# Designing a Minibinder Against a Globin: Stepwise Mutations at One Interface

The target is a globin from the sea slug *Elysia*, and the binder is a 68-residue minibinder.

Target sequence: MGGVFSYLLSWVTPGPTYDLTPDPTTGLSERDCHAILDTWALVSDRKAIKQNGVNFFLVLFKEHPYMLKYFPAFKGLSEDELGDSPLLKAHATSVMYAIKSYVGTIDDAETLAGLVTKMANSHVPRGIKTKDLENLAVVFLDFMGSALGSQWTPEAANAWKQLFDVHCQLYDKVYTELKAGDLANGK

Starting binder sequence: DDDDDDIEDELARLFAAIESDDDAYEFFERFAKRVDDDDLFDKLPDDALEEFFQEAFFAGFFLSRRRR

Predicted complex (target, then binder):
Amino acid sequence: MGGVFSYLLSWVTPGPTYDLTPDPTTGLSERDCHAILDTWALVSDRKAIKQNGVNFFLVLFKEHPYMLKYFPAFKGLSEDELGDSPLLKAHATSVMYAIKSYVGTIDDAETLAGLVTKMANSHVPRGIKTKDLENLAVVFLDFMGSALGSQWTPEAANAWKQLFDVHCQLYDKVYTELKAGDLANGK
Amino acid sequence: DDDDDDIEDELARLFAAIESDDDAYEFFERFAKRVDDDDLFDKLPDDALEEFFQEAFFAGFFLSRRRR
């Protein structure tokens, strides 16, 4: 029930009043979705998204150097060489644009689940485990906090954590299904 | 505008190669170096950037292709 009456009520009350009911599939409320959209806009500007992605991945590999095993092109590179690598820049940028696609579908659980399933079907066979994504999520939340400073509120942090939690749950479901299929076929 | 048309044609050729070529990694490497060196990233249309990088991510092109 939208329309002029709802708009006029927004002028009487301080700021928007969000529905706090979590979506049954994503666990994200309307407030969570707005917090994600507002904070994502601060790091995803076209002029900054590539360098933000690079900076995030440098921290990720510093905190979790074991992840370099997934990237043969980065083997043996120093931290300085990683920061100058066009391949690191391209991969980091691709991850940022993938997150952009997840953010763009946070109010469409079916589409979000489809994107995660597509990613899982290509990443599970390459050995990416749900724990790897959980570790990535922790680093990303810390990176966002450092990048946004006072604009990184507990509400935003909780909303982003829920997005990554549902992403990891969907990834884990596909992981389990693919591994169960392997056992059923004697693989 | 001639530079923009040339880049759109190059992107179209790269996307066609990615869909049909096991060596798509080499095309990503060449494109990545070009974007880094020439600041072409800032000049490309938004939808071309999104399509290119999202396709690369969802295909897993930068990860090891080993499954053993």
């Amino acid at each position: 029930m939208g329309g002029v009456f709802s708009y006029l009520l927004s002028w009487v009350t301080p700021g928007p009043t969000y529905d706090l009911t979590p979506d049954p599939t994503t666990g994200l409320s309307e407030r969570d979705c707005h917090a994600i959209l507002d904070t994502w806009a601060l790091v995803s500007d076209r002029k900054a998204i590539k360098q933000n992605g690079v900076n995030f991945f440098l921290v990720l590999f510093k905190e979790h150097p074991y992840m370099l095993k997934y990237f043969p092109a980065f083997k043996g590179l120093s931290e300085d060489e990683l920061g100058d690598s066009p391949l690191l820049k391209a991969h980091a940028t691709s991850v940022m644009y993938a997150i952009k696609s997840y953010v763009g579908t946070i109010d469409d659980a079916e589409t979000l689940a489809g994107l995660v399933t597509k990613m899982a079907n290509s990443h599970v066979p390459r050995g990416i485990k749900t724990k790897d994504l959980e570790n990535l999520a922790v680093v990303f939340l810390d990176f966002m906090g450092s990048a946004l400073g006072s604009q990184w509120t507990p509400e935003a942090a909780n909303a982003w954590k829920q997005l990554f939690d549902v992403h990891c749950q969907l990834y884990d479901k596909v992981y389990t299904e693919l591994k169960a299929g392997d056992l059923a076929n004697g693989k | 505008d001639d530079d923009d048309d040339d880049i759109e044609d190059e992107l179209a050729r790269l996307f066609a190669a990615i869909e049909s070529d096991d060596d798509a990694y080499e095309f990503f490497e060449r494109f990545a170096k070009r974007v880094d060196d020439d600041d072409l990233f800032d000049k490309l249309p938004d939808d071309a950037l999104e399509e290119f990088f999202q396709e690369a991510f969802f295909a897993g092109f930068f990860l090891s292709r080993r499954r053993r």

Every structure and every binding effect described here is computed; none has been measured.

## Step 1: L49->W / G60->H / L63->V / R65->P

L49->W/G60->H/L63->V/R65->P on the globin: probable impairment, of plain size, so the working design stays as it is. In that design, binder L63, in the C-terminal loop, lies against target Y70, F71, H123, R126 and I128, and the backbone of binder G60 hydrogen-bonds to R126. V63 keeps only slight contact with Y70 and P72, and H60 loses the backbone bond. On helix 4, W49 trades target R46 for Y97, while P65 touches P72. The binder also shifts its position. Valine is shorter than leucine, which may explain the lost reach at 63.

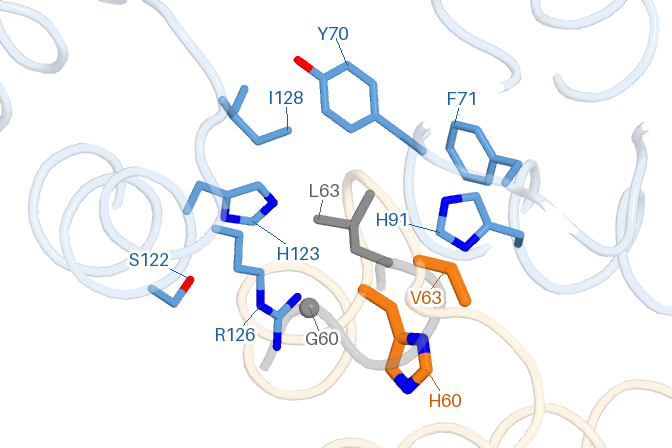
*Binder mutations L63->V and G60->H (old side chains gray, new ones orange) beside target residues Y70, F71, H91, S122, H123, R126 and I128 (blue). These views use one predicted model apiece and draw its polar contacts as dashes; the discussion ignores those that don't recur across predictions.*

## Step 2: D42->E / F57->I / F58->L / F62->L

D42->E/F57->I/F58->L/F62->L, when placed in the working design, is predicted to shift binding unfavorably, and by a large margin. The mutations are dropped. On helix 4, binder F57 sits among target S94, V95, A98, M119 and H123. Its neighbor F58 fills a pocket lined by A98, Y102, L115, K118 and M119. F62, in the loop, covers L87, A90 and H91, and D42 lies near R46. The model finds no dependable placement for the variant, so its new contacts can't be read. A likely factor is the loss of flat aromatic rings at 57 and 58.

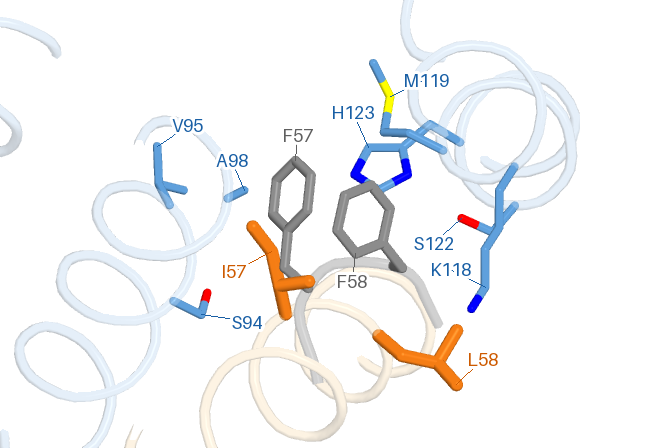
*Binder mutations F58->L and F57->I, laid onto the earlier design's pose, with target residues S94, V95, A98, K118, M119, S122 and H123.*

## Step 3: D42->N / L49->Q / F53->L / S64->A

D42->N/L49->Q/F53->L/S64->A and binding to the globin. Predicted direction: downward, plainly. The working design doesn't change. Binder F53, on helix 4, touches target A90, T93, S94 and Y97; L53 keeps the last three but loses A90. A64 keeps its backbone pairing with Y70 but loses the backbone bond to R126. N42 and Q49 make only light contact with K50. A new salt bridge from binder D21 to R126 doesn't rescue the prediction. Leucine's smaller side chain probably accounts for the contact lost at 53, though the four mutations can't be separated.

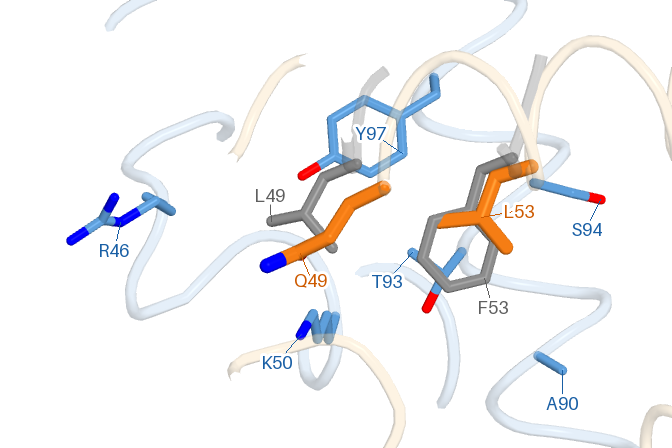
*Binder mutations F53->L and L49->Q near target residues R46, K50, A90, T93, S94 and Y97.*

## Step 4: D42->P / D46->M / E50->G

D42->P/D46->M/E50->G on the globin: probable impairment, and a large one. The working design is kept. Binder D46 and E50 both lie on helix 4, where D46 forms a salt bridge with target R46 and E50 forms one with K100 while also touching Y97. Methionine and glycine carry no charge, so neither can replace those salt bridges. That is a plausible reason for the drop, although D42->P, on helix 3, may contribute too. No trustworthy pose emerges to settle the matter.

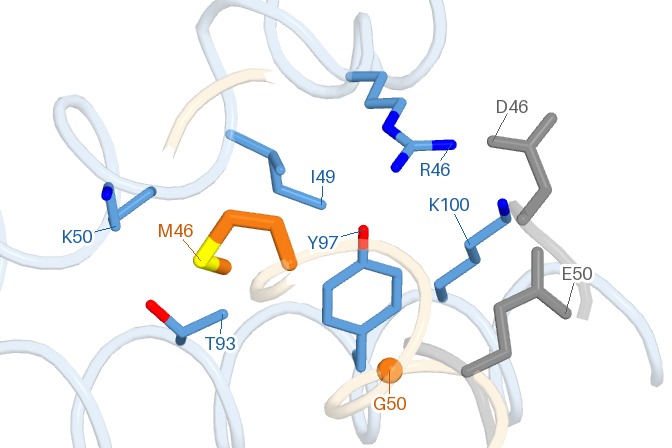
*Binder mutations D46->M and E50->G, laid onto the earlier design's pose, with target residues R46, I49, K50, T93, Y97 and K100.*

## Step 5: D42->S / L49->R / A59->K / F62->L

D42->S/L49->R/A59->K/F62->L, when introduced into the working design, is expected to shift binding unfavorably, again by a large margin, and is not carried forward. Binder L49 rests on target R46, and the backbone of A59 hydrogen-bonds to R126. F62 covers L87, A90 and H91. The variant's placement is too uncertain to show what replaces these contacts. One likely problem is charge: R49 and K59 each bring a positive side chain toward a target arginine.

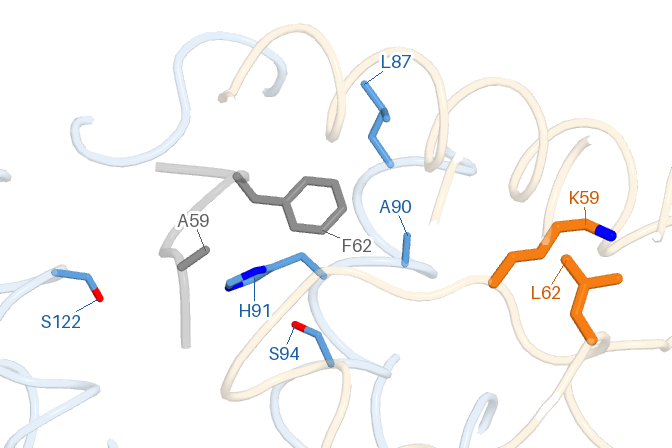
*Binder mutations F62->L and A59->K, laid onto the earlier design's pose, with target residues L87, A90, H91, S94 and S122.*

## Step 6: F41->N / F58->M / L63->M

F41->N/F58->M/L63->M and binding to the globin. Predicted direction: downward, by a large margin. The working design stands. Binder F41, on helix 3, contacts target K50 and T93, and its backbone hydrogen-bonds to R46. F58 occupies the pocket around A98, Y102, L115, K118 and M119, and L63 reaches F71 and H123. The model can't place the variant reliably. Losing an aromatic ring at both 41 and 58 may be part of the cause, but the mutations are not tested apart.

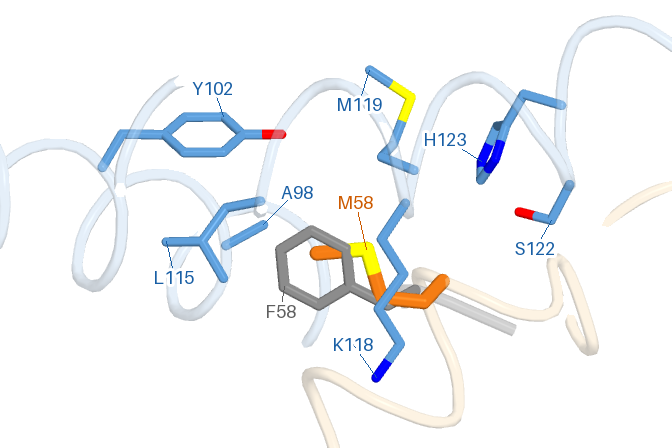
*Binder mutation F58->M near target residues A98, Y102, L115, K118, M119, S122 and H123.*

## Step 7: A32->N / F53->I / F57->Y

A32->N/F53->I/F57->Y on the globin: probable impairment, large in size. The previous working design continues. Binder A32, on helix 2, rests against target P86. F53 and F57 share the central face of helix 4, touching A90, T93, S94 and Y97 in one case and S94, V95, A98, M119 and H123 in the other. No clear pose is available for the variant. Tyrosine adds a polar hydroxyl where V95, A98 and M119 offer nonpolar surface, a possible but unisolated cause.

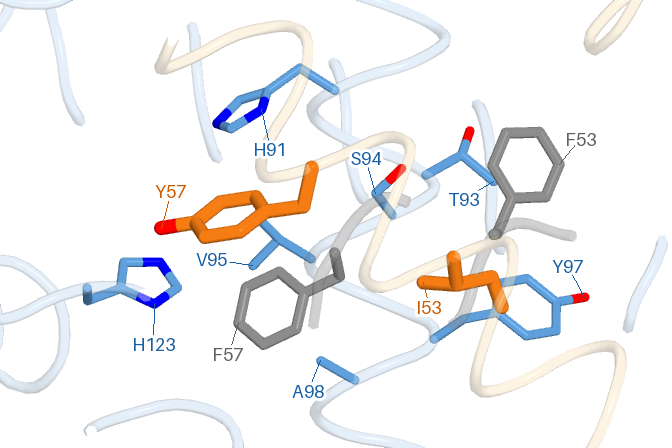
*Binder mutations F57->Y and F53->I near target residues H91, T93, S94, V95, Y97, A98 and H123.*

## Step 8: Y25->V / Q54->R / F57->L / R67->G

Y25->V/Q54->R/F57->L/R67->G, when placed in the working design, is predicted to shift binding unfavorably, to a plain degree. None of the four is kept. L57 still touches target S94, V95 and H123 but loses A98 and M119. On the same helix, the side chain of binder Q54 hydrogen-bonds to the backbone of Y97; R54 bonds to S101 instead. Positions 25 and 67 have little or no contact before or after. Leucine is smaller than phenylalanine, which fits the narrower contact at 57.

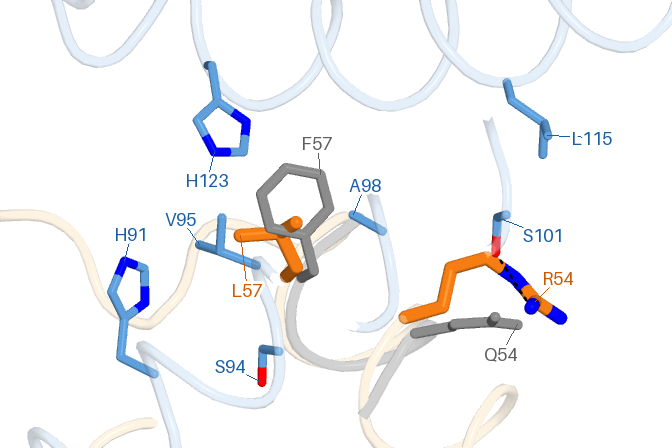
*Binder mutations F57->L and Q54->R near target residues H91, S94, V95, A98, S101, L115 and H123.*

## Step 9: A32->V / D46->P / Q54->F / G60->A

A32->V/D46->P/Q54->F/G60->A and binding to the globin. Predicted direction: downward, with a large drop. The working design is unchanged. Here binder D46 loses the charge that pairs with target R46, and Q54 loses the polar side chain that bonds to the backbone of Y97. A32 lies by P86, and G60 bonds to R126 through its backbone. With no reliable pose, the fate of those contacts is unknown. Phenylalanine's side chain can't hydrogen-bond as glutamine's does, so a lost Y97 bond is one reasonable inference.

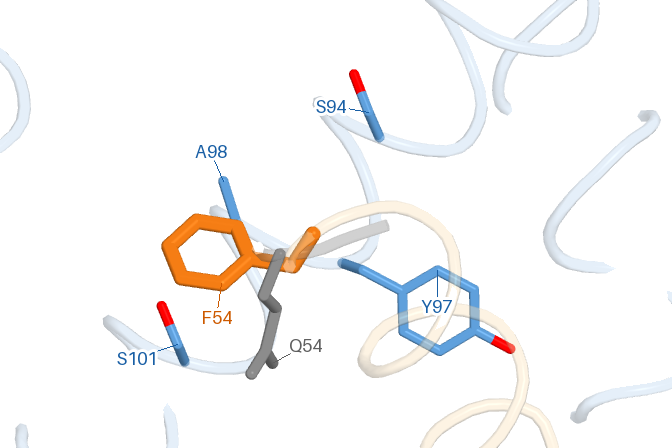
*Binder mutation Q54->F, laid onto the earlier design's pose, with target residues S94, Y97, A98 and S101.*

## Step 10: D46->F / G60->E / R66->K / R67->K

D46->F/G60->E/R66->K/R67->K on the globin: probable impairment, of large size. The mutations are set aside. Binder D46 again loses its charge opposite target R46. G60, at the end of helix 4, gains a long acidic side chain where the working design has none and bonds to R126 through its backbone. R66 and R67 have only light contact near P125. The pose is unresolved, but the missing negative charge at 46 is a plausible contributor.

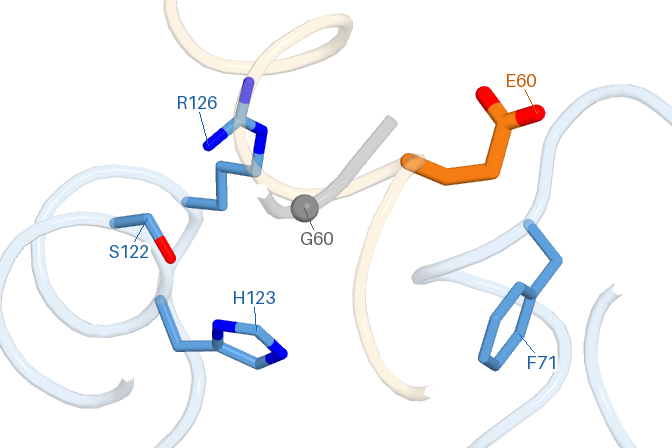
*Binder mutation G60->E, laid onto the earlier design's pose, with target residues F71, S122, H123 and R126.*

## Step 11: D46->P / F53->A / F57->Y / A59->V

D46->P/F53->A/F57->Y/A59->V, when placed in the working design, is expected to shift binding unfavorably and strongly. The design in hand remains. Binder F53 spans target A90, T93, S94 and Y97, and alanine is far too small to cover the same area. Nearby, D46 loses its acid, F57 gains a hydroxyl, and A59, whose backbone bonds to R126, becomes valine. The variant can't be placed with confidence. Lost bulk at 53 is a likely factor, but it isn't isolated.

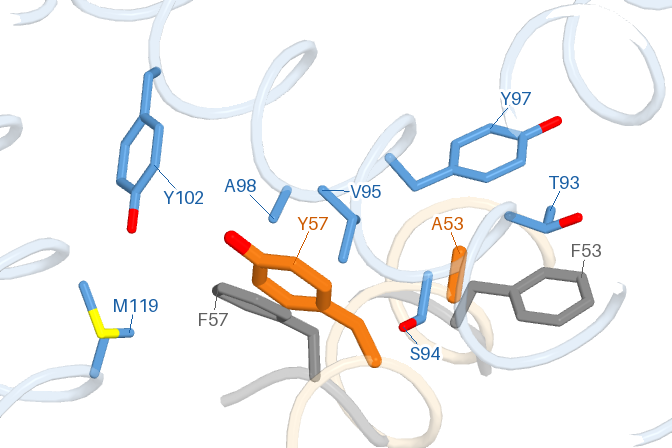
*Binder mutations F57->Y and F53->A, laid onto the earlier design's pose, with target residues T93, S94, V95, Y97, A98, Y102 and M119.*

## Step 12: D46->E / E50->D / A59->N

D46->E/E50->D/A59->N and binding to the globin. Predicted direction: upward, plainly. All three mutations enter the working design. Binder E46 keeps the salt bridge with target R46, adds one with K100 and hydrogen-bonds to Y97. D50 keeps its own salt bridge with K100 and its contact with Y97. N59 sits lightly near K118, S122 and R126, without the earlier backbone bond. Glutamate is longer than aspartate, which may let position 46 reach K100 as well, though the gain belongs to the set.

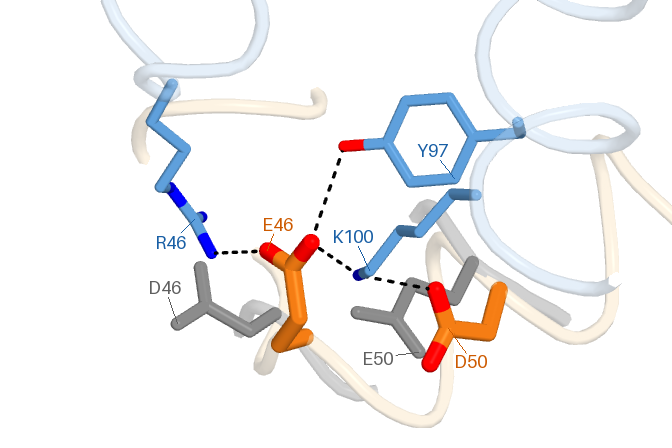
*Binder mutations D46->E and E50->D near target residues R46, Y97 and K100.*

## Step 13: D21->E / F62->G / L63->I / R67->A

D21->E/F62->G/L63->I/R67->A on the globin: probable improvement, of plain size. The four mutations join the working design. Binder E21, on helix 2, keeps the salt bridge that D21 makes with target R126. I63 holds F71, H123 and R126, gains H91 and loses I128. G62 gives up A90, H91 and S94 for slight contact with Y70 and F71, and position 67 touches nothing steadily before or after. These contacts don't explain the gain, since the clearest change is a loss at 62.

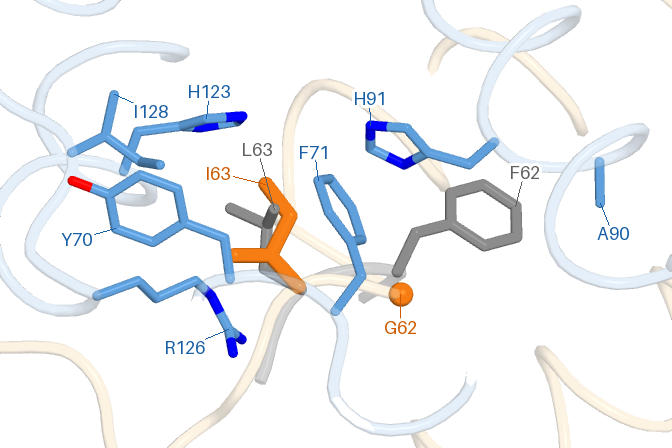
*Binder mutations L63->I and F62->G near target residues Y70, F71, A90, H91, H123, R126 and I128.*

## Step 14: E21->K / D36->E / E46->N / F58->L

E21->K/D36->E/E46->N/F58->L, when placed in the working design, is predicted to shift binding unfavorably by a large margin. The working design holds. Binder E21 pairs with target R126, E46 with R46 and K100, and D36 with K89, while F58 fills its helix 4 pocket. The pose is too uncertain for new contacts to be listed. K21 would put a positive charge opposite R126, and N46 removes a negative one; both would be expected to weaken charge pairing.

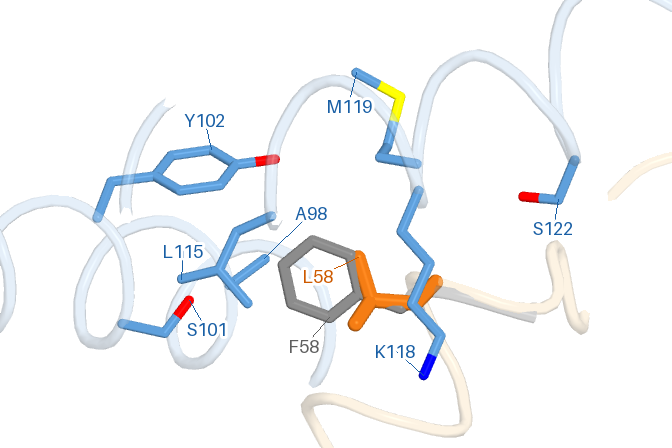
*Binder mutation F58->L near target residues A98, S101, Y102, L115, K118, M119 and S122.*

## Step 15: E21->V / D36->E / R68->I

E21->V/D36->E/R68->I and binding to the globin. Predicted direction: downward, and far so. Nothing is carried forward. This time the variant has a readable pose. Binder E36 keeps its salt bridge with target K89 and adds one with K50, and I68 gains contact with K69. V21, however, has no steady contact, so the salt bridge with R126 is gone. Valine has no charge to offer an arginine, which may be part of the cause, but the contacts alone don't explain so large a drop.

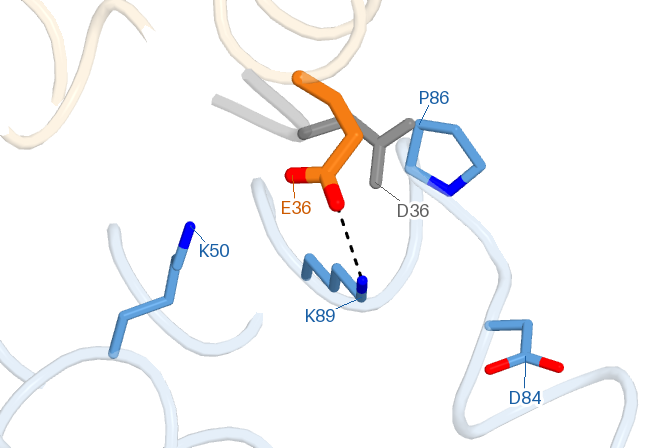
*Binder mutation D36->E near target residues K50, D84, P86 and K89.*

## Step 16: Y25->W / D38->Q / S64->N / R66->E

Y25->W/D38->Q/S64->N/R66->E on the globin: probable improvement, again plain. All four enter the working design. Binder W25, on helix 2, now touches target L87, where Y25 has no steady contact. Q38, on helix 3, replaces a salt bridge with K50 by a hydrogen bond. In the loop, N64 keeps the backbone pairing with Y70, and its side chain bonds to the backbone of R126; E66 gains contact with P72. Tryptophan's larger aromatic surface may explain the new contact at 25, but no single mutation can claim the gain.

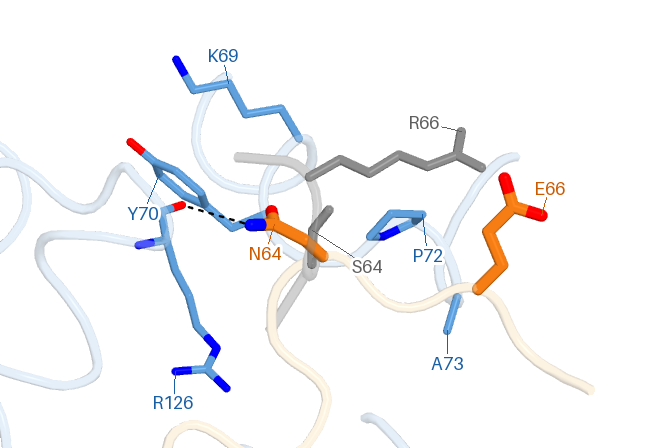
*Binder mutations S64->N and R66->E near target residues K69, Y70, P72, A73 and R126.*

## Step 17: Q38->V / F53->Y / Q54->P / G60->M

Q38->V/F53->Y/Q54->P/G60->M, when placed in the working design, is expected to shift binding unfavorably, by a large margin. The mutations are discarded. Binder Q38 hydrogen-bonds to target K50, and the side chain of Q54 bonds to the backbone of Y97. Neither valine nor proline has a side chain that can do the same. That loss is a reasonable suspect, alongside the changes at F53 and G60. No dependable pose shows which contacts survive.

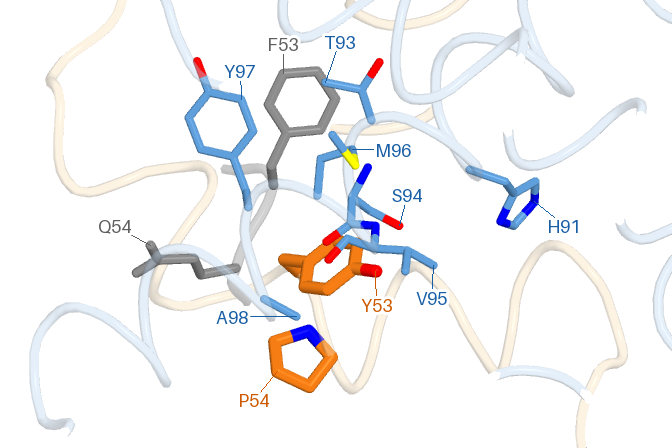
*Binder mutations F53->Y and Q54->P, laid onto the earlier design's pose, with target residues H91, T93, S94, V95, M96, Y97 and A98.*

## Step 18: E10->D / Q38->D / F53->L

E10->D/Q38->D/F53->L and binding to the globin. Predicted direction: downward, plainly. The working design stays. Binder D38 regains a salt bridge with target K50, and position 10, on helix 1, has no steady contact either way. L53 keeps T93, S94 and Y97 but loses A90, the same loss seen with this mutation in step 3. Leucine's smaller size fits that change, though the prediction covers all three mutations together.

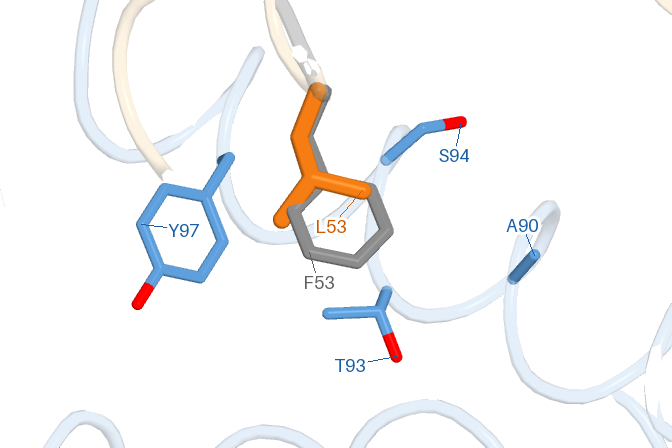
*Binder mutation F53->L near target residues A90, T93, S94 and Y97.*

## The Best Design

The best design overall is the one from step 16, predicted to bind far better than the starting design.

Final binder sequence: DDDDDDIEDELARLFAAIESEDDAWEFFERFAKRVDDQDLFDKLPEDALDEFFQEAFFNGFGINREAR

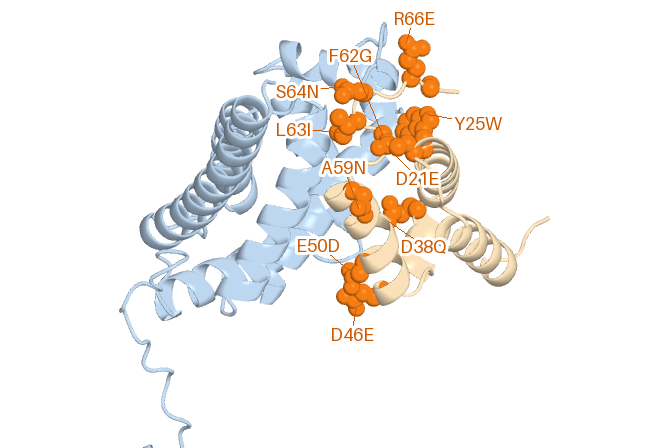
*The whole final complex, with the target in pale blue, the binder in pale orange, and the side chains that differ from the start as orange spheres.*

## What This Target Wants From a Binder

The predictions favor a helix 4 with an aromatic center and an acidic edge. Phenylalanine is the best choice tried at binder positions 53, 57 and 58, facing the target surface from A90 to M119. Every replacement there, whether smaller or tyrosine, falls in a losing set. Q54 also looks worth keeping: arginine, phenylalanine and proline all lose in combination.

Along the edge, the target's R46 and K100 call for negative charge. Glutamate at 46 and aspartate at 50 belong to an improving set, while uncharged residues at either position appear only in losing ones. An acid at 21 likewise suits the target's R126, whereas lysine and valine there do not fare well. Charge isn't the whole story, because D36->E loses twice while staying acidic.

Near the C-terminus, G60 is best left alone, since all four substitutions lose. Isoleucine at 63 and asparagine at 59 and 64 arrive with improvements; valine or methionine at 63, lysine or valine at 59, and alanine at 64 do not. At 62, glycine arrives with a gain and leucine with losses, for reasons the contacts leave open. Tryptophan at 25 and glutamine at 38 are also favored, with less certainty.

Most of these mutations were tested in groups, so each lesson is a lean, not a proof. The safest reading is to keep the aromatic center, match the target's positive charges with acids, and avoid adding positive charge beside its arginines.